# Changing an antibody against glutaredoxin, step by step

The target was glutaredoxin from Bacillales: MASEESKRLQSDHIEMILYGRPGCHLCDDVEEHIRRLAEEFPITYKVVDITLDMRLEEKYMFTIPVVEINGLEAFVSVDSVVTEEELRLYLQEKMGKCE

The starting antibody Fv, numbered sequentially along each chain, was: VH: QVQLQQSGPRLVRPSQTLSLTCAISGDSVSSIRALWSWIRQSPSRGLEWLGRTYYRGSWVNDYAVSVKSRITVNPDTSRNQFTLQLNSVTPEDTALYYCARKLRNNNSGSRGFEYWGQGTLVTVSS VL: QSALTQPASVSGSPGQSITISCTGTSSDIGGHNYVSWYQQHPDKAPKVLLYEVSKRPSGVSSRFSGSKSGNTASLTISGLQAEDQADYHCSSYAFRRMYVFGGGTKLTVL

Structure prediction before any mutation:
């Protein structure tokens, strides 16, 4: 009973991780997108400073900001940095598919 | 200075595989800042980005939806080159093929395709 | 066929200014600022003129300028010169499609 309800409550959240670093203006822009979207969607997010972990820095240093959503690398900044509208569209599709 | 030198056959029969090679000088194919792309050009479609390979702790490929089921782009670190394979070609794949380098976002330098190979006109015909 | 729409041709006289348009959608040009422009002379590979809408790489003349409004990006060439006669291509990052190009514009200098 409690474990099933706990799983459902936990899976109702959108968990985001923003990988970035101090002084990354593009990372700050994406964090602002996430903060605005948290007013529309049940988002819990954290920001990870990649400079504090050599493995993270090696993986991410040329592709930040990276947005991980529910354990998946949804946006990696190889060509472009995700916009608020692109992020909104992604969330709408994922929430619609879950419903 | 970075130079991209293309090689490969100019005539390919329908249903066969188009294979092209891009040799790199002045840079490494495994450079962590570089994105190695293939782009083609035809009178009817203009320029068309096909796909790329790049190194991000492991090799990553991204392909255009229009060719995704038929394309492979591979690095060759021992020869400092990368290749295009396009399977099951038709006459609509007749085009001038370019390899090109682009630098990743968030670094100095141009975000455009700043280095191009000389181009290889590939004709797909019986 | 092309994801982005450009006029097929434009023309101008030496010394004039001309503008080439590139129209897309809210998922490419309208959605972000990753528009690039390329110049291509006959039998040559494209050469990047502008990136991020209006930024010029080192060595590109300030006669080339770029802008965008809504879903339309524009390349403006001022002080037109004979060597500007070439094909011009726009490109943009496109959400989910990666990179898209316009059909190209042939500029004739009369």
């Amino acid at each position: 009973m409690a474990s099933e309800e706990s799983k459902r409550l936990q899976s109702d959240h959108i968990e985001m991780i923003l990988y970035g670093r101090p002084g990354c203006h593009l990372c700050d822009d994406v964090e602002e997108h996430i903060r605005r979207l948290a007013e529309e969607f049940p988002i819990t997010y954290k920001v990870v400073d990649i400079t504090l972990d050599m493995r993270l820095e090696e993986k991410y240093m040329f592709t930040i900001p990276v947005v991980e959503i529910n354990g998946l690398e949804a946006f990696v900044s190889v060509d472009s940095v995700v916009t608020e509208e692109e992020l909104r569209l992604y969330l709408q599709e994922k929430m619609g598919k879950c419903e | 200075q970075v130079q991209l030198q293309q090689s490969g056959p100019r005539l390919v029969r329908p249903s066969q595989t188009l294979s092209l090679t891009c040799a790199i000088s002045g840079d490494s194919v495994s450079s962590i800042r570089a994105l190695w792309s293939w782009i083609r050009q035809s009178p009817s479609r203009g320029l068309e980005w096909l796909g790329r390979t790049y190194y991000r702790g492991s090799w990553v490929n991204d392909y255009a939806v229009s060719v995704k089921s038929r394309i492979t782009v591979n690095p060759d670190t021992s020869r400092n080159q990368f290749t295009l394979q396009l399977n099951s070609v038709t006459p609509e794949d007749t085009a001038l093929y370019y390899c090109a380098r682009k630098l990743r976002n968030n670094n100095s330098g141009s975000r455009g395709f700043e280095y191009w190979g000389q181009g290889t006109l590939v004709t797909v015909s019986s | 066929q092309s994801a982005l729409t450009q006029p097929a041709s434009v023309s101008g006289s030496p010394g004039q200014s001309i503008t080439i348009s590139c129209t897309g959608t809210s998922s490419d040009i309208g959605g972000h600022n990753y528009v690039s422009w390329y110049q291509q002379h006959p039998d040559k590979a494209p050469k990047v003129l502008l990136y991020e809408v209006s930024k010029r790489p080192s060595g590109v003349s300030s006669r080339f300028s770029g802008s965008k409004s809504g879903n339309t990006a524009s390349l403006t060439i001022s002080g037109l010169q004979a060597e500007d006669q070439a094909d011009y291509h726009c490109s943009s990052y496109a959400f989910r499609r990666m990179y898209v190009f316009g059909g190209g514009t042939k500029l004739t200098v009369l």

Every structure and every effect on binding described here was predicted by computation, not measured.

## Step 1: heavy-chain tyrosine 54 to phenylalanine

Heavy-chain Tyr54, in CDR-H2, rested against the target's Val78. With phenylalanine there, the antibody was predicted to bind about as well, and the starting design remained the current lead. The new ring kept the contact, suggesting that the hydroxyl added little.

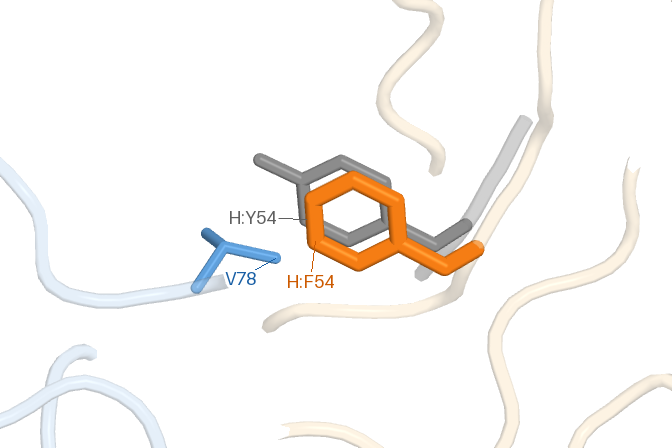
Heavy-chain tyrosine 54 (gray) to phenylalanine (orange), with the target's Val78 (blue). In every panel, a dashed line is a polar contact in that particular model; the text counts only contacts that most of the models share.

## Step 2: light-chain phenylalanine 95 to tyrosine

In CDR-L3, light-chain Phe95 lay against the target's Phe75 and Glu86. Tyrosine left predicted binding essentially unchanged and was not kept. It touched Glu86 but not Phe75, while heavy-chain Arg104 gained hydrogen bonds to the target's backbone at Phe62 and Val78. These shifts may have offset each other.

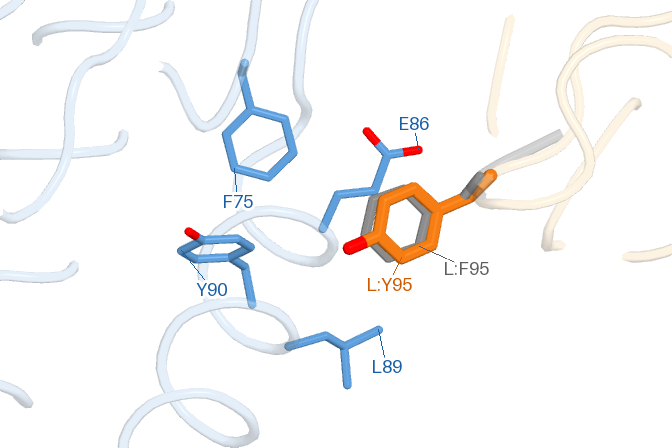
Light-chain phenylalanine 95 to tyrosine, with the target's Phe75, Glu86, Leu89 and Tyr90.

## Step 3: heavy-chain lysine 102 to histidine

Heavy-chain Lys102, in CDR-H3, formed a salt bridge with the target's Asp79. The histidine variant was predicted to bind far worse than the current lead and could not be placed reliably on the target. Histidine is shorter and mostly uncharged at neutral pH, so it probably could not sustain that pairing.

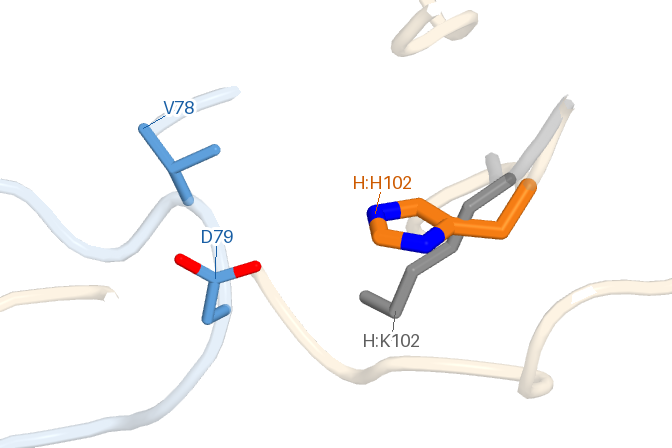
Heavy-chain lysine 102 to histidine, overlaid on the current lead's pose, with the target's Val78 and Asp79.

## Step 4: light-chain tyrosine 93 to alanine

Light-chain Tyr93, in CDR-L3, contacted the target's Asp79 and Ser80. Trimming it to alanine made little difference to predicted binding, and the current lead stood.

Alanine still touched Asp79 but not Ser80. Heavy-chain Arg56 gained a hydrogen bond to the target's Thr63, and light-chain Phe95 lost the target's Phe75. The tyrosine ring seemed dispensable, perhaps because the interface could adjust.

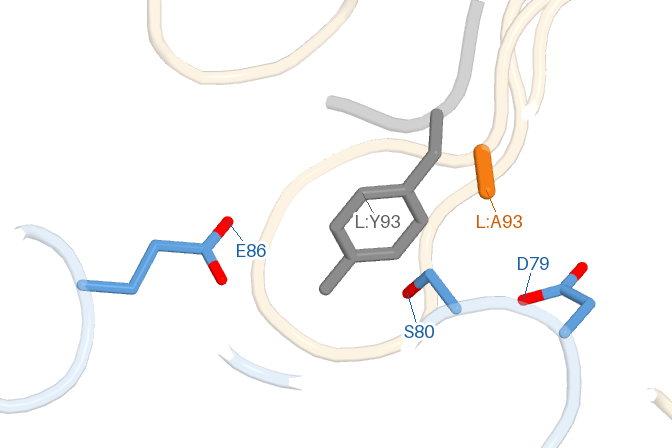
Light-chain tyrosine 93 to alanine, with the target's Asp79, Ser80 and Glu86.

## Step 5: heavy-chain tyrosine 54 to arginine, light-chain glycine 31 to threonine

Heavy-chain Tyr54 leaned on the target's Val78, while light-chain Gly31, in CDR-L1, only grazed its Thr83. With arginine and threonine in their places, the design was predicted to bind far worse and was dropped.

No dependable model of the complex emerged. A charge beside the nonpolar valine may have been costly, or threonine may have strained a loop shaped around glycine.

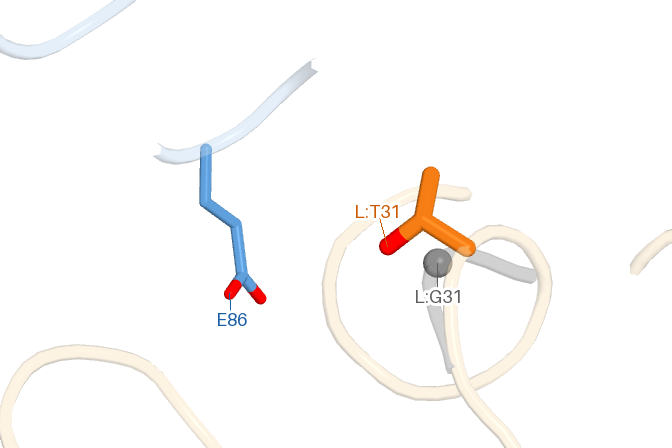
Light-chain glycine 31 to threonine, overlaid on the current lead's pose, with the target's Glu86.

## Step 6: light-chain tyrosine 34 to phenylalanine

Light-chain Tyr34, in CDR-L1, touched the target's Ser80 and hydrogen-bonded to the backbone of its Val81. The phenylalanine variant was predicted to bind much like the current lead and was not adopted. It kept only the Ser80 contact, so the hydrogen bond was apparently worth little, as often happens when water can substitute.

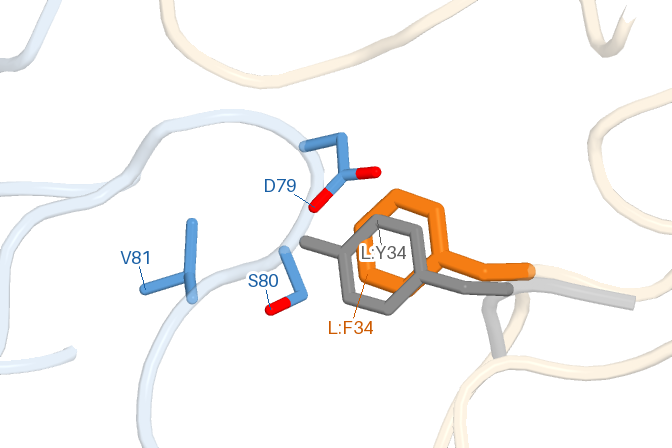
Light-chain tyrosine 34 to phenylalanine, with the target's Asp79, Ser80 and Val81.

## Step 7: heavy-chain arginine 52 to tryptophan and asparagine 105 to phenylalanine

Heavy-chain Arg52, in CDR-H2, made a salt bridge with the target's Asp79, and heavy-chain Asn105, in CDR-H3, shared a backbone-to-backbone hydrogen bond with the target's Val78. Making both aromatic gave far worse predicted binding, so neither change was kept.

The variant's position on the target was uncertain. Losing a charge partner for Asp79, crowding by the rings, or both could have been responsible.

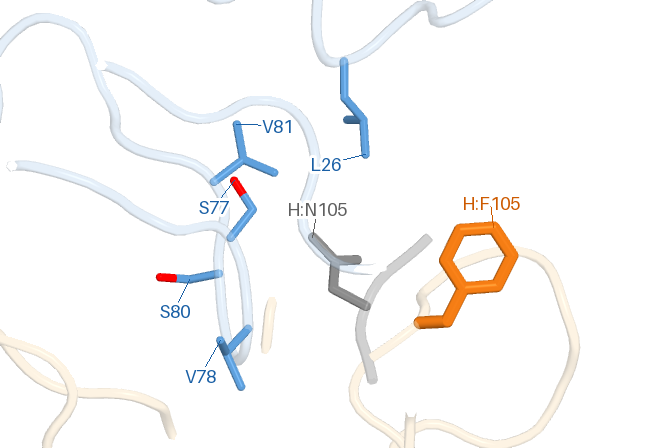
Heavy-chain asparagine 105 to phenylalanine, overlaid on the current lead's pose, with the target's Leu26, Ser77, Val78, Ser80 and Val81.

## Step 8: heavy-chain arginine 104 to isoleucine, light-chain methionine 98 to histidine

Heavy-chain Arg104, in CDR-H3, lay against the target's Phe62 and Thr63, while light-chain Met98, in CDR-L3, scarcely reached the target's Asp79. With isoleucine and histidine, the design was predicted to bind better and became the current lead.

The isoleucine met the target's Thr63 and Val78, and the histidine hydrogen-bonded to its Asp79. Other new hydrogen bonds joined heavy-chain Asn105 and Asn106 to the target's backbone at Asp79 and Phe62, respectively, and light-chain His32 to the target's Ser80. A compact hydrophobic residue plausibly suited the largely nonpolar patch, and a hydrogen-bond donor the aspartate, but this step could not separate their contributions.

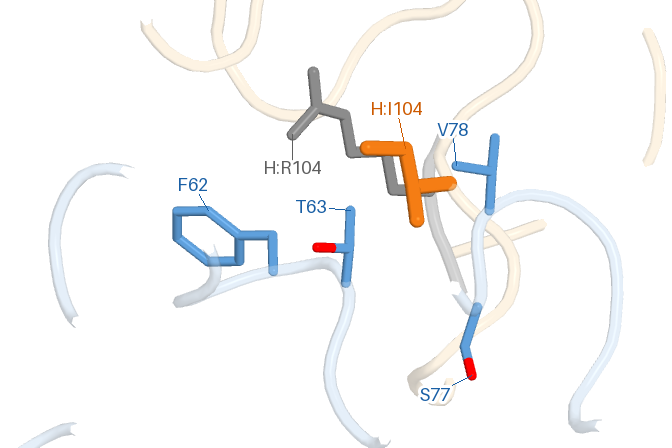
Heavy-chain arginine 104 to isoleucine, with the target's Phe62, Thr63, Ser77 and Val78.

## Step 9: heavy-chain isoleucine 104 to alanine, light-chain histidine 32 to tyrosine

Heavy-chain Ile104 contacted the target's Thr63 and Val78, and light-chain His32, in CDR-L1, hydrogen-bonded to the target's Ser80 and Glu86. The variant carrying alanine and tyrosine was predicted to bind worse than the current lead.

The alanine only brushed the target's Phe62 and Val78. The tyrosine touched both of the histidine's partners but hydrogen-bonded only to Glu86. Heavy-chain Arg56 reached the target's Lys59, and light-chain Phe95 lost the target's Phe75. Reduced packing at heavy-chain position 104 was a plausible cause, though either change could have contributed.

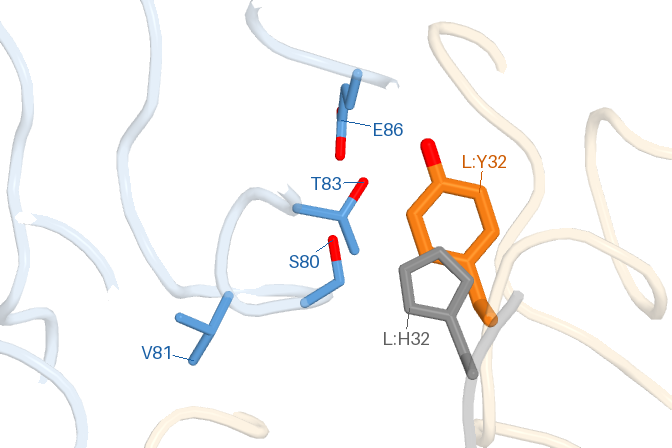
Light-chain histidine 32 to tyrosine, with the target's Ser80, Val81, Thr83 and Glu86.

## Step 10: heavy-chain isoleucine 104 to alanine

Here only heavy-chain Ile104, the neighbor of the target's Thr63 and Val78, became alanine. Predicted binding was worse, so isoleucine stayed.

Alanine again made only glancing contact, and light-chain His32 and His98 lost their respective hydrogen bonds to the target's Ser80 and Asp79. Isoleucine's bulk therefore seemed to matter, perhaps both filling space and steadying contacts elsewhere.

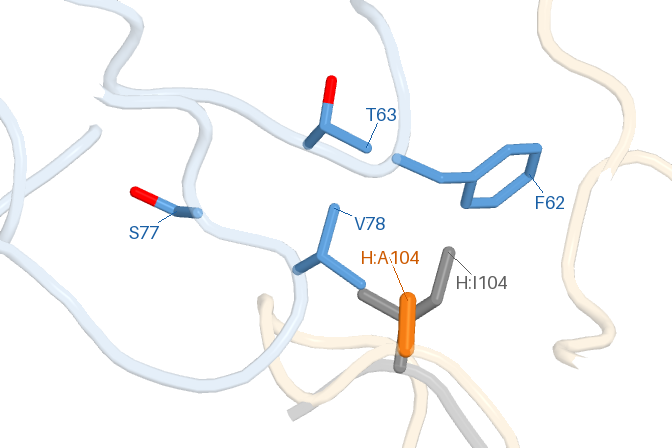
Heavy-chain isoleucine 104 to alanine, with the target's Phe62, Thr63, Ser77 and Val78.

## Step 11: light-chain tyrosine 34 to lysine

In the current lead, light-chain Tyr34 simply rested against the target's Ser80. The lysine variant was predicted to bind better, and the change was carried forward.

Lysine kept that contact, and light-chain His32 also settled against Ser80, while heavy-chain Asn105 and light-chain His98 lost hydrogen bonds to the target's Asp79. These contacts did not clearly explain the gain. Because neutral phenylalanine had made no difference earlier, a positive charge near Asp79 may have helped, although no new salt bridge appeared.

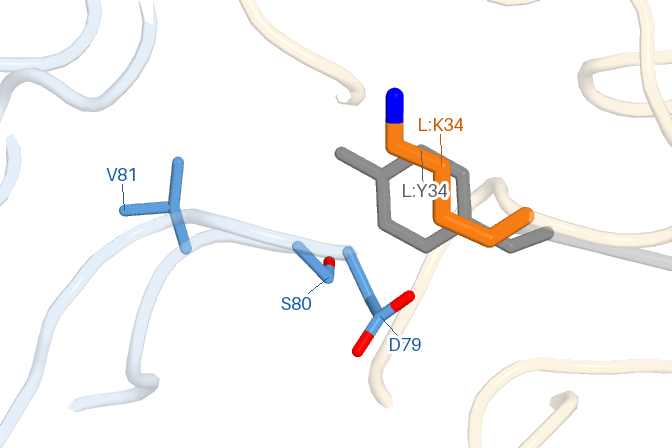
Light-chain tyrosine 34 to lysine, with the target's Asp79, Ser80 and Val81.

## Step 12: heavy-chain isoleucine 104 to methionine, light-chain arginine 96 to lysine

Heavy-chain Ile104 now touched the target's Phe62, Thr63 and Val78, and light-chain Arg96, in CDR-L3, formed a salt bridge with the target's Glu93. With methionine and lysine, the antibody was predicted to bind far worse, and the current lead stood.

Methionine retained only Thr63, the lysine found no lasting partner, and light-chain His32 lost its contacts with the target's Ser80 and Glu86. Matching hydrophobicity and charge was apparently not enough: isoleucine's branched shape, arginine's reach, or both may have mattered.

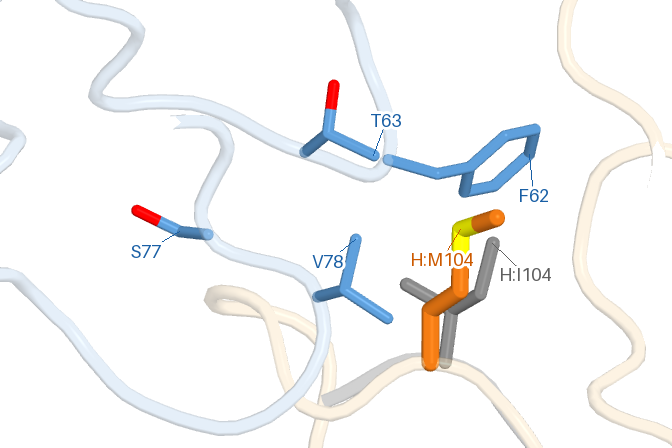
Heavy-chain isoleucine 104 to methionine, with the target's Phe62, Thr63, Ser77 and Val78.

## Step 13: heavy-chain arginine 33 to tyrosine, light-chain serine 27 to glycine

Heavy-chain Arg33, in CDR-H1, lay against the target's Phe62, while light-chain Ser27, in CDR-L1, skimmed the target's Glu86. Tyrosine and glycine together made predicted binding far worse and were discarded.

Both contacts persisted, and heavy-chain Ile104 lost the target's Thr63, which hardly explained so large a drop. Removing a positive charge facing an acidic target, or loosening CDR-L1, might have contributed.

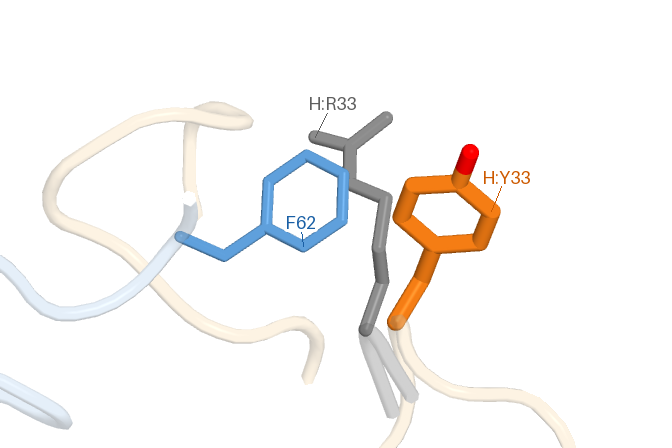
Heavy-chain arginine 33 to tyrosine, with the target's Phe62.

## Step 14: heavy-chain asparagine 106 to tyrosine, light-chain tyrosine 93 to tryptophan

Heavy-chain Asn106, in CDR-H3, hydrogen-bonded to the target's backbone at Ile64, and light-chain Tyr93 touched the target's Asp79 and Ser80. Enlarging both gave a design predicted to bind worse than the current lead.

The new tyrosine exchanged that hydrogen bond for contact with the target's Arg21, while tryptophan kept both partners. Heavy-chain Arg56 and Ser108 reached the target's Lys59 and Ser77, respectively, but heavy-chain Ile104 lost the target's Thr63. The added packing apparently did not repay the losses.

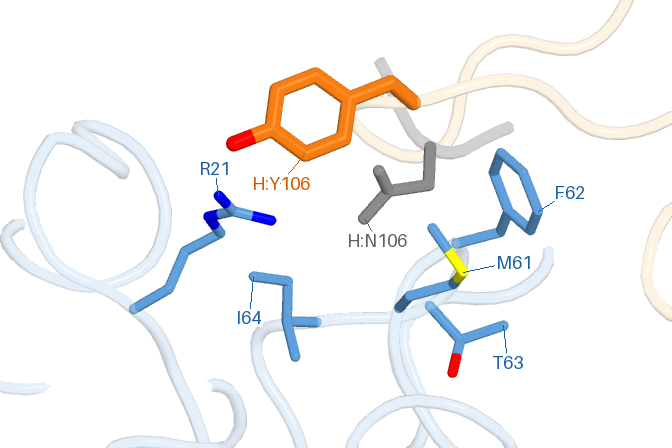
Heavy-chain asparagine 106 to tyrosine, with the target's Arg21, Met61, Phe62, Thr63 and Ile64.

## Step 15: heavy-chain arginine 56 to leucine, light-chain phenylalanine 95 to glycine

Heavy-chain Arg56, in CDR-H2, formed a salt bridge with the target's Glu73 and touched its Val76, while light-chain Phe95 met the target's Phe75 and Glu86. With leucine and glycine, the design was predicted to bind far worse and was set aside.

Leucine touched the target's Thr63 instead, glycine held no consistent contact, and light-chain His32 stopped packing against the target's Ser80. The missing salt bridge, the missing ring, or both probably accounted for the drop.

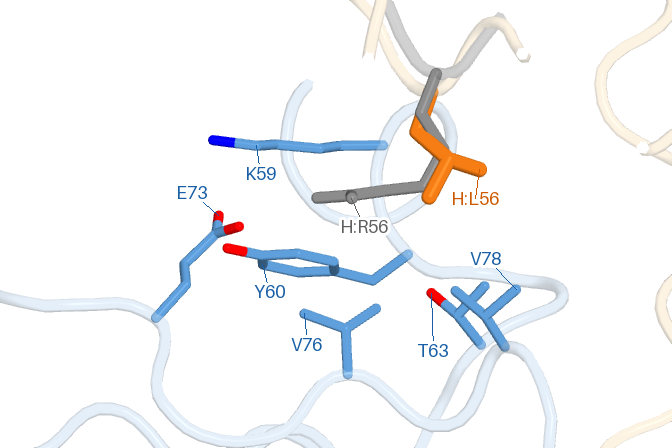
Heavy-chain arginine 56 to leucine, with the target's Lys59, Tyr60, Thr63, Glu73, Val76 and Val78.

## The final design

The best design came from step 11 and was predicted to bind far better than the starting antibody, with a confidently modelled interface. It combined heavy-chain arginine 104 to isoleucine with light-chain methionine 98 to histidine and tyrosine 34 to lysine.

Its sequence was: VH: QVQLQQSGPRLVRPSQTLSLTCAISGDSVSSIRALWSWIRQSPSRGLEWLGRTYYRGSWVNDYAVSVKSRITVNPDTSRNQFTLQLNSVTPEDTALYYCARKLINNNSGSRGFEYWGQGTLVTVSS VL: QSALTQPASVSGSPGQSITISCTGTSSDIGGHNKVSWYQQHPDKAPKVLLYEVSKRPSGVSSRFSGSKSGNTASLTISGLQAEDQADYHCSSYAFRRHYVFGGGTKLTVL

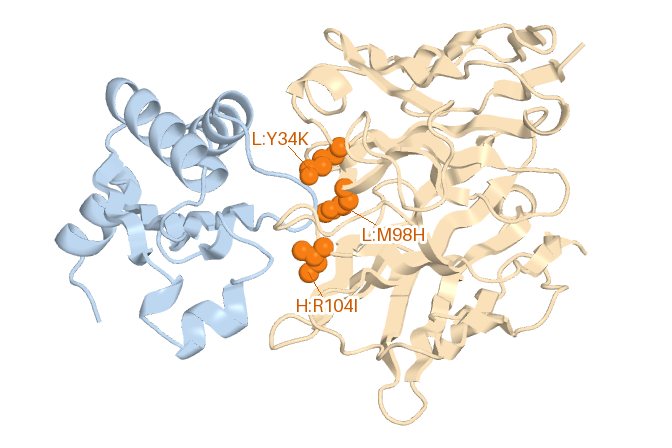
The final complex, with the target pale blue, the antibody pale orange and the changed side chains as orange spheres.

## What this target wants from a binder

The predictions favored nonpolar packing on the target's Phe62, Thr63 and Val78. Branched heavy-chain Ile104 supplied it, alongside heavy-chain Ile32, Arg33, Leu35 and an aromatic ring at position 54.

Around the target's Asp79 and Ser80, they favored positive charges and hydrogen-bond donors: heavy-chain Arg52 and Lys102, and light-chain His32, Lys34 and possibly His98, although Lys102 and His98 lacked steady contacts in the final model. Heavy-chain Asn105 and Asn106 held the target's backbone. Heavy-chain Arg56 and light-chain Arg96 paired with the target's Glu73 and Glu93, and aromatic light-chain Phe95 covered its Phe75 and Glu86.

The predictions tolerated losing the hydroxyl at heavy-chain position 54 or the ring at light-chain position 93. They disfavored histidine at heavy-chain position 102 and alanine at 104. Replacing the salt-bridging arginines or heavy-chain Arg33, or putting rings at heavy-chain positions 105 and 106, also looked risky, though that evidence came only from paired changes.